# Mutating an antibody Fv against a Brucellaceae Sel1 repeat-containing protein

The target, a Sel1 repeat-containing protein from Brucellaceae: MVQSQSLLQRDKPATQDRILLELGLKYAIGRDCEIDVVEAHKWLNIAAIRGNQKAARMRNQVAATMSKSELAAALRGARDWMNAH

The starting Fv, numbered sequentially along each chain: VH: EVQLVESGPALVKPTQTLTLTCSFSGFSLSTDGVGVSWIRQPPGKALEWLALITYRHDEDYITYSSSLKTRLTISKDTSKSQVVLTMTNMDPVDTATYYCARLPPRVRPFFYYFDLWGRGTLVTVSS VL: QPVLTQPPSASGTPGQRVTISCSGSSSNIRYSSVSWYQQVPGTAPKLLIYGNSDRPSGVPDRFSGSKSATSASLAISGLQSEDEADYYCAARDIDSDDAWVFGGGTKLTVL

Backbone model:
Amino acid sequence: MVQSQSLLQRDKPATQDRILLELGLKYAIGRDCEIDVVEAHKWLNIAAIRGNQKAARMRNQVAATMSKSELAAALRGARDWMNAH
Amino acid sequence: EVQLVESGPALVKPTQTLTLTCSFSGFSLSTDGVGVSWIRQPPGKALEWLALITYRHDEDYITYSSSLKTRLTISKDTSKSQVVLTMTNMDPVDTATYYCARLPPRVRPFFYYFDLWGRGTLVTVSS
Amino acid sequence: QPVLTQPPSASGTPGQRVTISCSGSSSNIRYSSVSWYQQVPGTAPKLLIYGNSDRPSGVPDRFSGSKSATSASLAISGLQSEDEADYYCAARDIDSDDAWVFGGGTKLTVL
């Protein structure tokens, strides 16, 4: 499994995925906005599903500070966004 | 007044298991988001983080130093206001002062810090 | 060897301003807030700065912190003899399974 993936060369986490990562980080630390863990988790989760491993680790850090209702809202938001695009 | 005090053996033989207790007062591990961490410092060397236990929504969240996690177990007893660290297979390189420290409640993602520290307890591992 | 790099020593004379750097990477300081700890020899560490630049109650305003990209800095203005101590920066590191990482420490000497 790992061997076959190394033969199918893939670029480093794509720069388009970096936009999603940076958006999630913006909401997680409150850069130029109020902190919003629901938006943070949503965008980091979308990037993680697209294969960004750093986003997956950051998403898990955000999730550790969220309530169950906040997490459910973030998961719904990510699903809705991905379904509409 | 918030205080943390470390206790445990001053001397441990190689291969033995170390058990350290952090007894604290002035806060509760039932408070959402609060935590206790263990950090050590070999004589004359830098601080090294070991473990963290936090409490959120009736669940404990535990993290360990990646290089030591197979040797570490952290647990709490909320009714006794204690956190316990167990470290297996002690070696002379594990000789250090061991500290416990508080993670304050309601920390945000990526904004963690240790606001209060115990005085530390020296553990010597001699062959 | 520490993930966060600090100069091993720094010095100044009373009344001067001294800065201590903390160099990290995109796996830590870029996204994690930085905290700073003062350790007077023979004592436990004490929180000095959290959230990159915030001071806890009881820390004089001559201590200040800042962060830029993947680096952080602690500044001490109006240096006093009691400021002679070891100083450590700390942050979370995503590439180390979200471990806490400390800098190697800086020994500050007041001349």

All structures and binding changes here were computed, not measured.

## Candidate 1

Light-chain Arg30 to Phe and Asp98 to Glu left predicted binding about unchanged. Neither this variant nor the start docked convincingly, so there were no contacts to compare, and the start remained the running best.

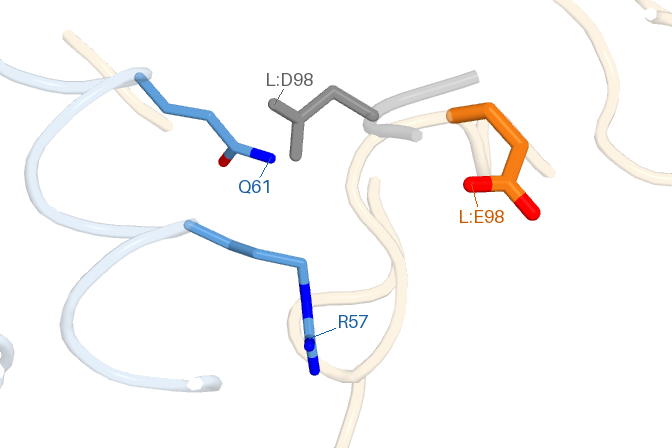
Light-chain Asp98 to Glu near target Arg57 and Gln61, with old side chains gray, new ones orange and target residues blue. The close-ups each come from a single predicted structure, whose polar contacts are dashed; the text counts only contacts that most of the models share.

## Candidate 2

Light-chain Asp98 to Asn gave a predicted affinity exceeding the running best's, and was kept. A credible complex appeared, with this CDR-L3 residue lying against target Arg57 and Gln61, hydrogen bonding to the former's backbone and to the latter. Unlike charged Asp or Glu, Asn can donate hydrogen bonds, which probably suited this spot.

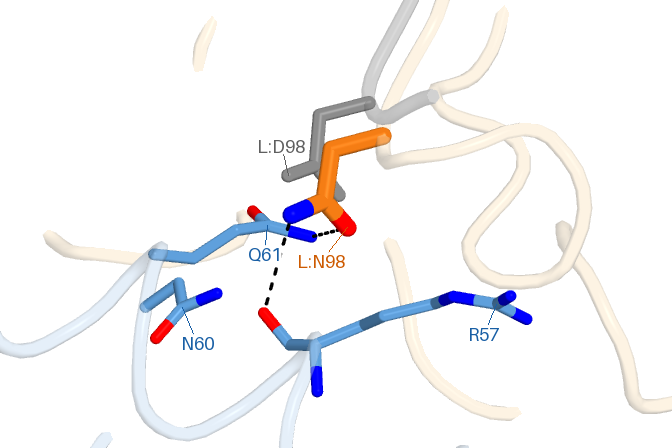
Light-chain Asp98 to Asn, with target Arg57, Asn60 and Gln61.

## Candidate 3

Light-chain Ile94 to Val likely bound tighter in the model, and was carried forward. Ile had rested against target Lys54, Arg57 and Met58. Val kept the Lys54 contact and hydrogen bonded to Arg57 through its backbone. Perhaps the shorter side chain let CDR-L3 settle closer.

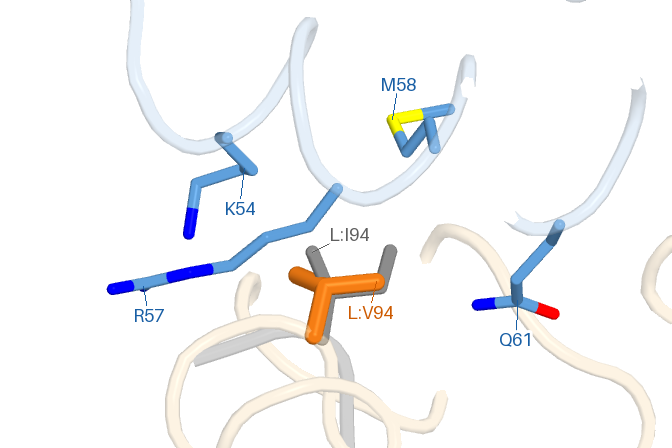
Light-chain Ile94 to Val, with target Lys54, Arg57, Met58 and Gln61.

## Candidate 4

Heavy-chain Phe111 to Val, with light-chain Tyr31 to Phe, Val94 to Asp and Asp95 to Trp, severely impaired predicted binding. No reliable pose remained. Phe111 had touched target Ile29, Tyr31 had hydrogen bonded to target Glu22, and Asp95 had formed salt bridges with target Lys54 and Arg57. Losing those, or charging the nonpolar position 94, could each have contributed.

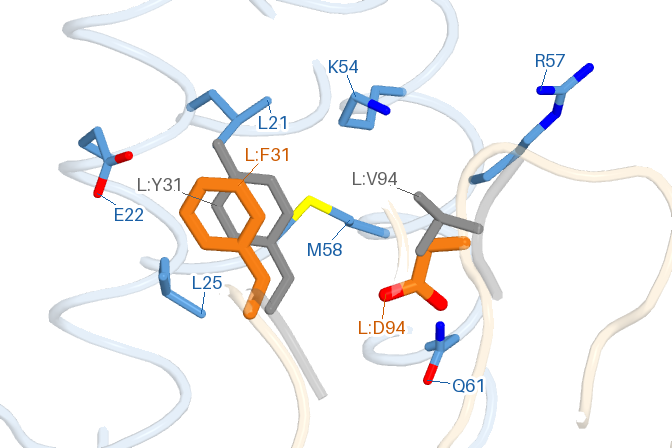
Light-chain Tyr31 to Phe and Val94 to Asp, overlaid on the earlier pose near target Glu22, Leu25, Lys54 and Arg57.

## Candidate 5

With heavy-chain Arg108 to Asn, computed affinity trailed the running best badly. This CDR-H3 arginine had hydrogen bonded to the backbone of target Ile29 and leaned on Ile35. The variant could not be placed reliably, leaving the cause unclear.

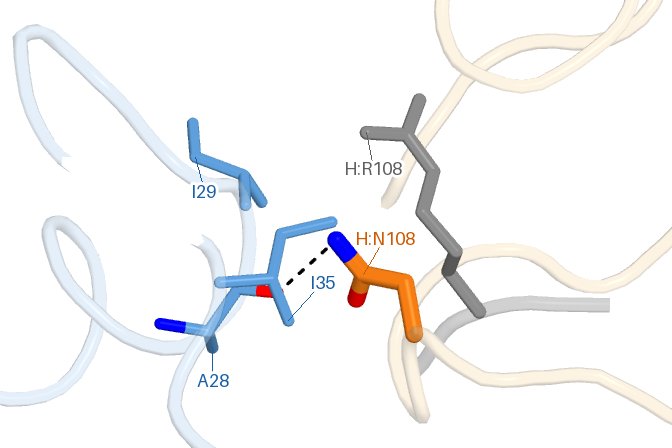
Heavy-chain Arg108 to Asn, with target Ala28, Ile29 and Ile35.

## Candidate 6

Heavy-chain Arg108 to Glu and Tyr112 to Gln, with light-chain Val94 to Ile and Asn98 to Asp, were predicted to bind far more loosely, with no dependable pose. Tyr112 had only grazed target Gln61 and Thr65. Undoing both earlier gains while reversing the charge at 108 seemed the likelier trouble.

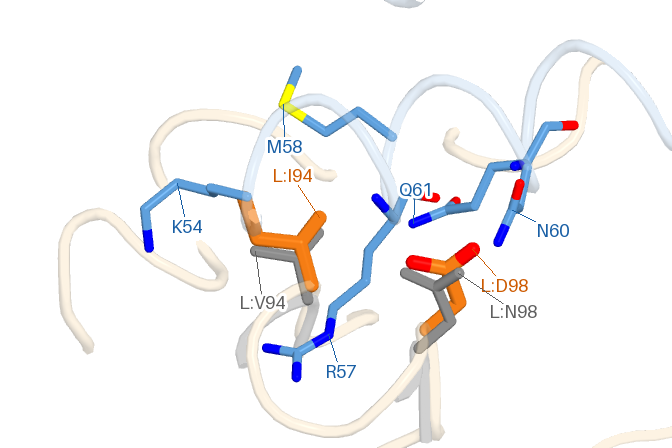
Light-chain Val94 to Ile and Asn98 to Asp, overlaid on the earlier pose near target Arg57, Met58 and Gln61.

## Candidate 7

Heavy-chain Arg56 to Asn and Phe110 to Ser, with light-chain Ser26 to His and Ser27 to Arg, greatly impaired modelled binding and left the pose uncertain. Arg56 had contacted target Ala64 and Thr65, while the original serines only brushed target Lys54. Phe110 was my main suspect, since a small polar residue could hardly replace a ring nestled among target Leu25, Ala28, Met58, Gln61 and Val62.

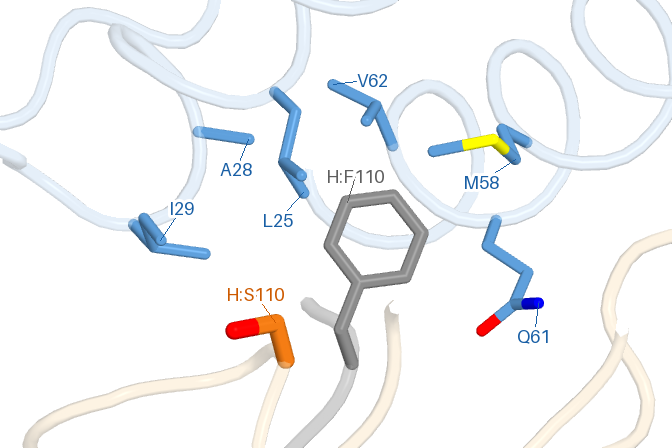
Heavy-chain Phe110 to Ser, overlaid on the earlier pose near target Leu25, Ala28, Met58 and Val62.

## Candidate 8

The predicted affinity conferred by heavy-chain Arg56 to Val and Arg108 to Asn fell below the running best's. In CDR-H2, Val56 still met target Ala64 and Thr65 but lost the hydrogen bond to Thr65's backbone. Asn108 preserved the bond to target Ile29, while light-chain Arg92 lost its bond to target Gln61.

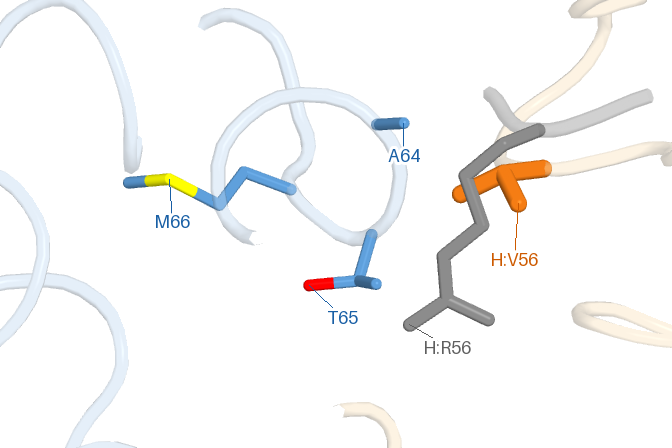
Heavy-chain Arg56 to Val, with target Ala64, Thr65 and Met66.

## Candidate 9

Heavy-chain Phe110 to Leu, with light-chain Ser26 to Arg, Tyr31 to Leu and Arg92 to Glu, looked far looser in the model and gave no trustworthy pose. Both aromatics had covered target Leu25 and Met58, and leucines may have been too small. Arg92's bond to target Gln61 was also at stake, so blame could not be assigned.

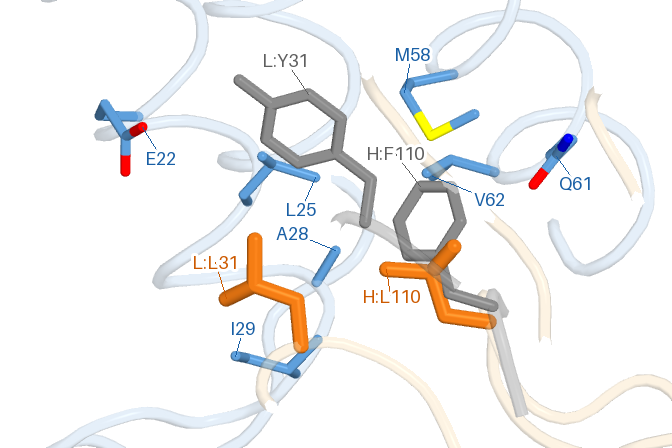
Heavy-chain Phe110 to Leu and light-chain Tyr31 to Leu, with target Leu25, Met58, Gln61 and Val62.

## Candidate 10

Binding-wise, the heavy-chain Arg108 to Tyr variant was predicted to be heavily impaired. Tyr kept contact with target Ile35 but not the bond to Ile29's backbone. Heavy-chain Phe111 left target Ile29, light-chain Tyr31 left target Leu21, and light-chain Arg30 approached the like-charged target Arg31. The rigid ring may have displaced neighboring loops.

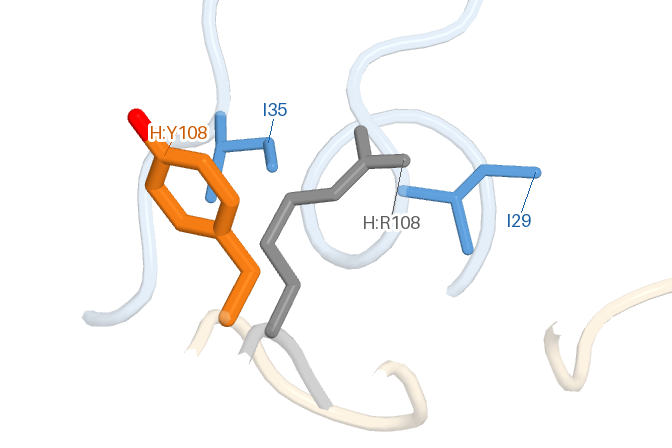
Heavy-chain Arg108 to Tyr, with target Ile29 and Ile35.

## Candidate 11

Light-chain Tyr31 to Asn put computed affinity far behind the running best, and no convincing pose survived. This CDR-L1 tyrosine had spanned target Leu21, Leu25, Lys54 and Met58 while hydrogen bonding to Glu22. Asn was presumably too short and polar for that largely greasy surface.

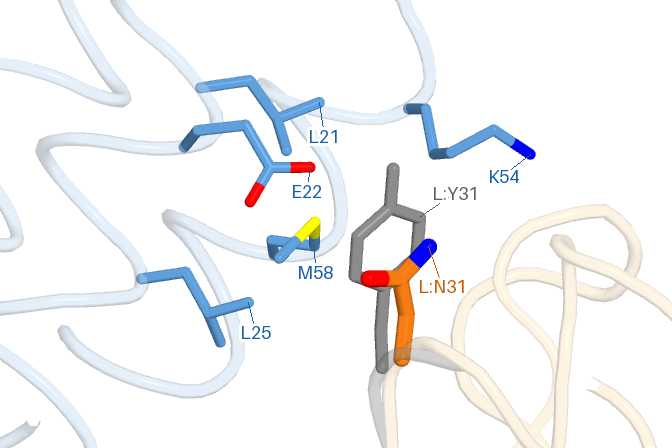
Light-chain Tyr31 to Asn, overlaid on the earlier pose near target Leu21, Glu22, Leu25 and Met58.

## Candidate 12

Heavy-chain Arg56 to Val with light-chain Arg30 to Tyr was predicted to bind tighter and became the running best. Arg30 had only skimmed target Glu22, whereas Tyr lay against target Leu25 and hydrogen bonded to Arg31. Val56 retained just target Ala64, but heavy-chain His57 reached target Lys68, and heavy-chain Asp58 formed a salt bridge with it. Shedding positive charge near these basic target residues may have helped, though neither mutation was tested alone.

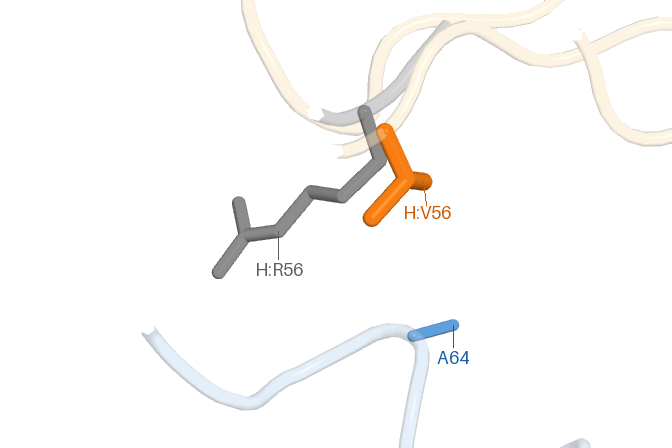
Heavy-chain Arg56 to Val beside target Ala64, with the old binder overlaid on the new pose.

## Candidate 13

Heavy-chain Asp32 to Ser, Arg106 to Pro and Arg108 to His, with light-chain Arg92 to Val, impaired predicted binding. Position 32 made no lasting contact either way, Pro106 added target Ala64 to Thr65, and His108 kept target Ile35. Possible costs were Val92 almost losing target Gln61, heavy-chain Phe110 leaving target Leu25, and heavy-chain His57 leaving target Ser67 and Lys68.

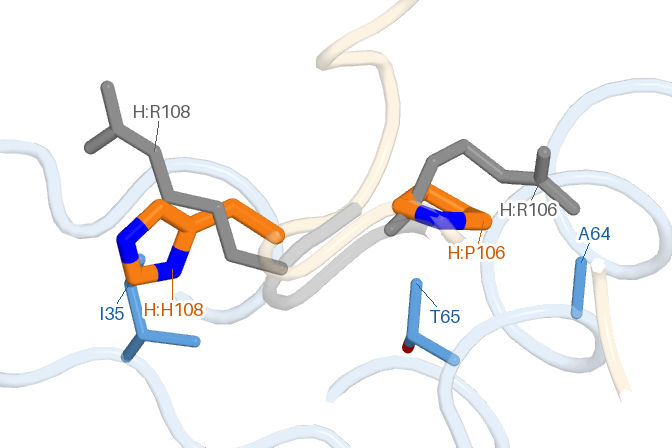
Heavy-chain Arg106 to Pro and Arg108 to His, with target Ile35, Ala64 and Thr65.

## Candidate 14

With heavy-chain His57 to Thr and Pro109 to Trp, plus light-chain Ser26 to Trp and Val94 to Ile, expected affinity fell far short of the running best. Docking became unreliable. His57 had hydrogen bonded to target Met66's backbone, and Pro109 had fitted among target Ala28, Val37 and Val62, where Trp was plausibly too bulky.

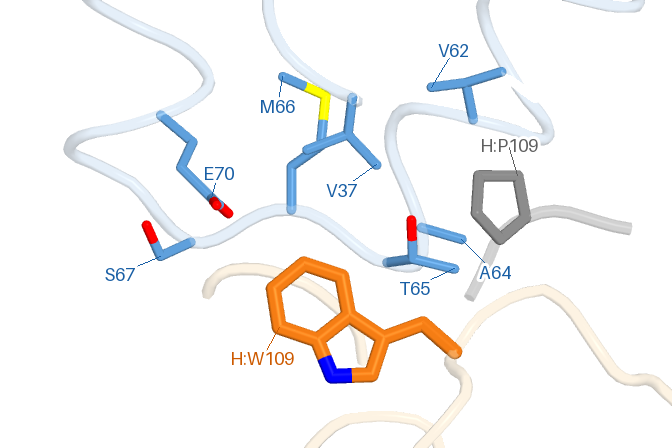
Heavy-chain Pro109 to Trp, overlaid on the earlier pose near target Val37, Val62 and Thr65.

## Candidate 15

Heavy-chain Arg108 to Asn, on this newer background, was modelled as looser than the running best. Its contact moved from target Ile35 to Ile29. CDR-H2 gained contacts with target Ala64 and Thr65, but heavy-chain His57 lost its bond to target Met66 and heavy-chain Asp58 lost its bridge to target Lys68, perhaps the greater cost.

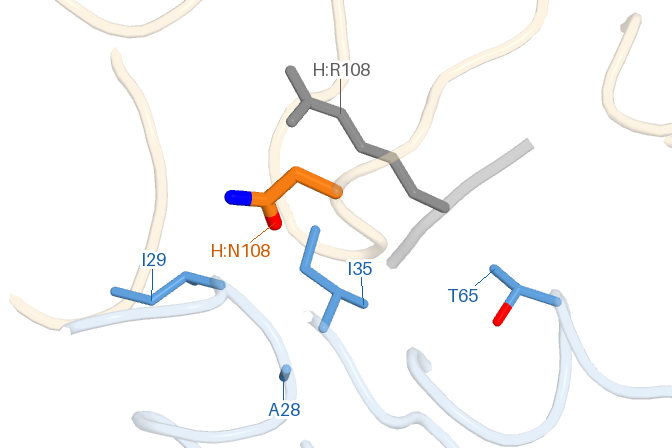
Heavy-chain Arg108 to Asn, with target Ala28, Ile29, Ile35 and Thr65.

## Candidate 16

Heavy-chain Arg106 to Pro, Arg108 to Asn and Phe111 to Met, with light-chain Tyr30 to Gly, improved predicted binding, and all were kept. Asn108 again traded target Ile35 for Ile29, and Pro106 only grazed target Thr65. Position 111 had no stable contact before or after, and Gly30 gave up target Leu25 and Arg31.

The Asp58 bridge vanished again, but this time heavy-chain Glu59 paired with target Lys68. That, or proline stiffening CDR-H3, might have helped, though the contacts did not clearly explain the gain.

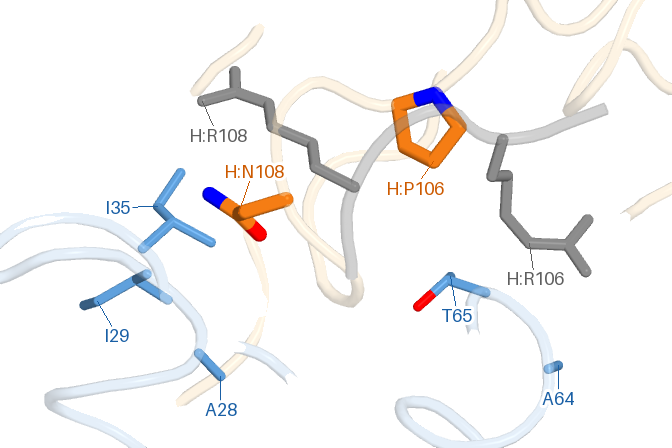
Heavy-chain Arg108 to Asn and Arg106 to Pro, with target Ile29, Ile35 and Thr65.

## Candidate 17

The computed affinity conferred by heavy-chain Tyr61 to Thr, with light-chain Arg92 to Gln, Val94 to Trp and Asn98 to Ser, trailed the running best widely. Thr61 lost target Ala64, and Gln92 hydrogen bonded to target Gln61. Trp94 touched more of the target but lost the backbone bond to target Arg57, while Ser98 bonded to Arg57 but abandoned Gln61. The pose shifted, possibly from Trp's bulk, and heavy-chain Glu59's salt bridge disappeared.

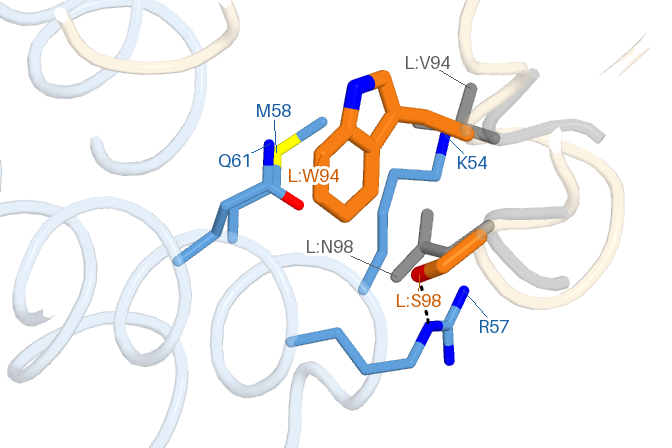
Light-chain Val94 to Trp and Asn98 to Ser near target Arg57 and Gln61, with the old binder overlaid on the new pose.

## What the predictions favor

Candidate 16 was the overall best, with a confidently modelled interface and far better predicted binding than the start. It carried heavy-chain Val56, Pro106, Asn108 and Met111, and light-chain Gly30, Val94 and Asn98.

Its sequence: VH: EVQLVESGPALVKPTQTLTLTCSFSGFSLSTDGVGVSWIRQPPGKALEWLALITYVHDEDYITYSSSLKTRLTISKDTSKSQVVLTMTNMDPVDTATYYCARLPPPVNPFMYYFDLWGRGTLVTVSS VL: QPVLTQPPSASGTPGQRVTISCSGSSSNIGYSSVSWYQQVPGTAPKLLIYGNSDRPSGVPDRFSGSKSATSASLAISGLQSEDEADYYCAARDVDSDNAWVFGGGTKLTVL

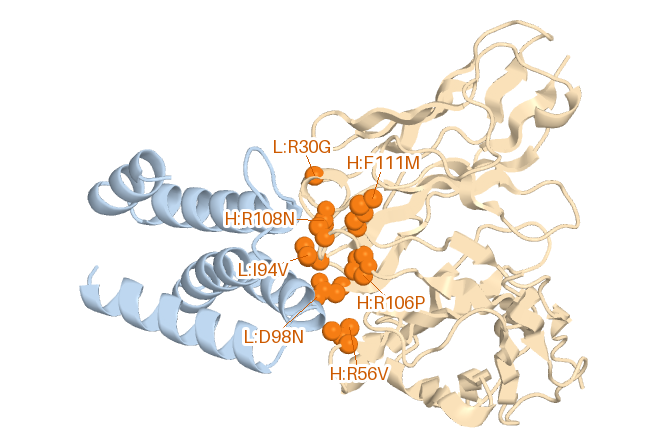
The final complex, with the target pale blue, the binder pale orange and side chains differing from the start as orange spheres.

Along the target helix bearing Lys54, Arg57 and Gln61, the predictions favored a neutral amide at light-chain 98 and a compact hydrophobe at 94, each supported by a single mutation. The nonpolar patch around target Leu25, Ala28, Met58 and Val62 appeared to want aromatics at light-chain 31 and heavy-chain 110, with compact heavy-chain Pro109 alongside. Heavy-chain Val56, His57 and Tyr61 covered target Ala64 through Ser67, and a CDR-H2 acid suited target Lys68.

The things to avoid were an acid at light-chain 98, a small polar residue at light-chain 31 and Tyr at heavy-chain 108. Evidence against shrinking heavy-chain Phe110, or placing Trp at heavy-chain 109 or light-chain 94, came only from combined mutations. Heavy-chain Asn108 depended on context, lowering predicted binding alone and raising it only as part of the final combination.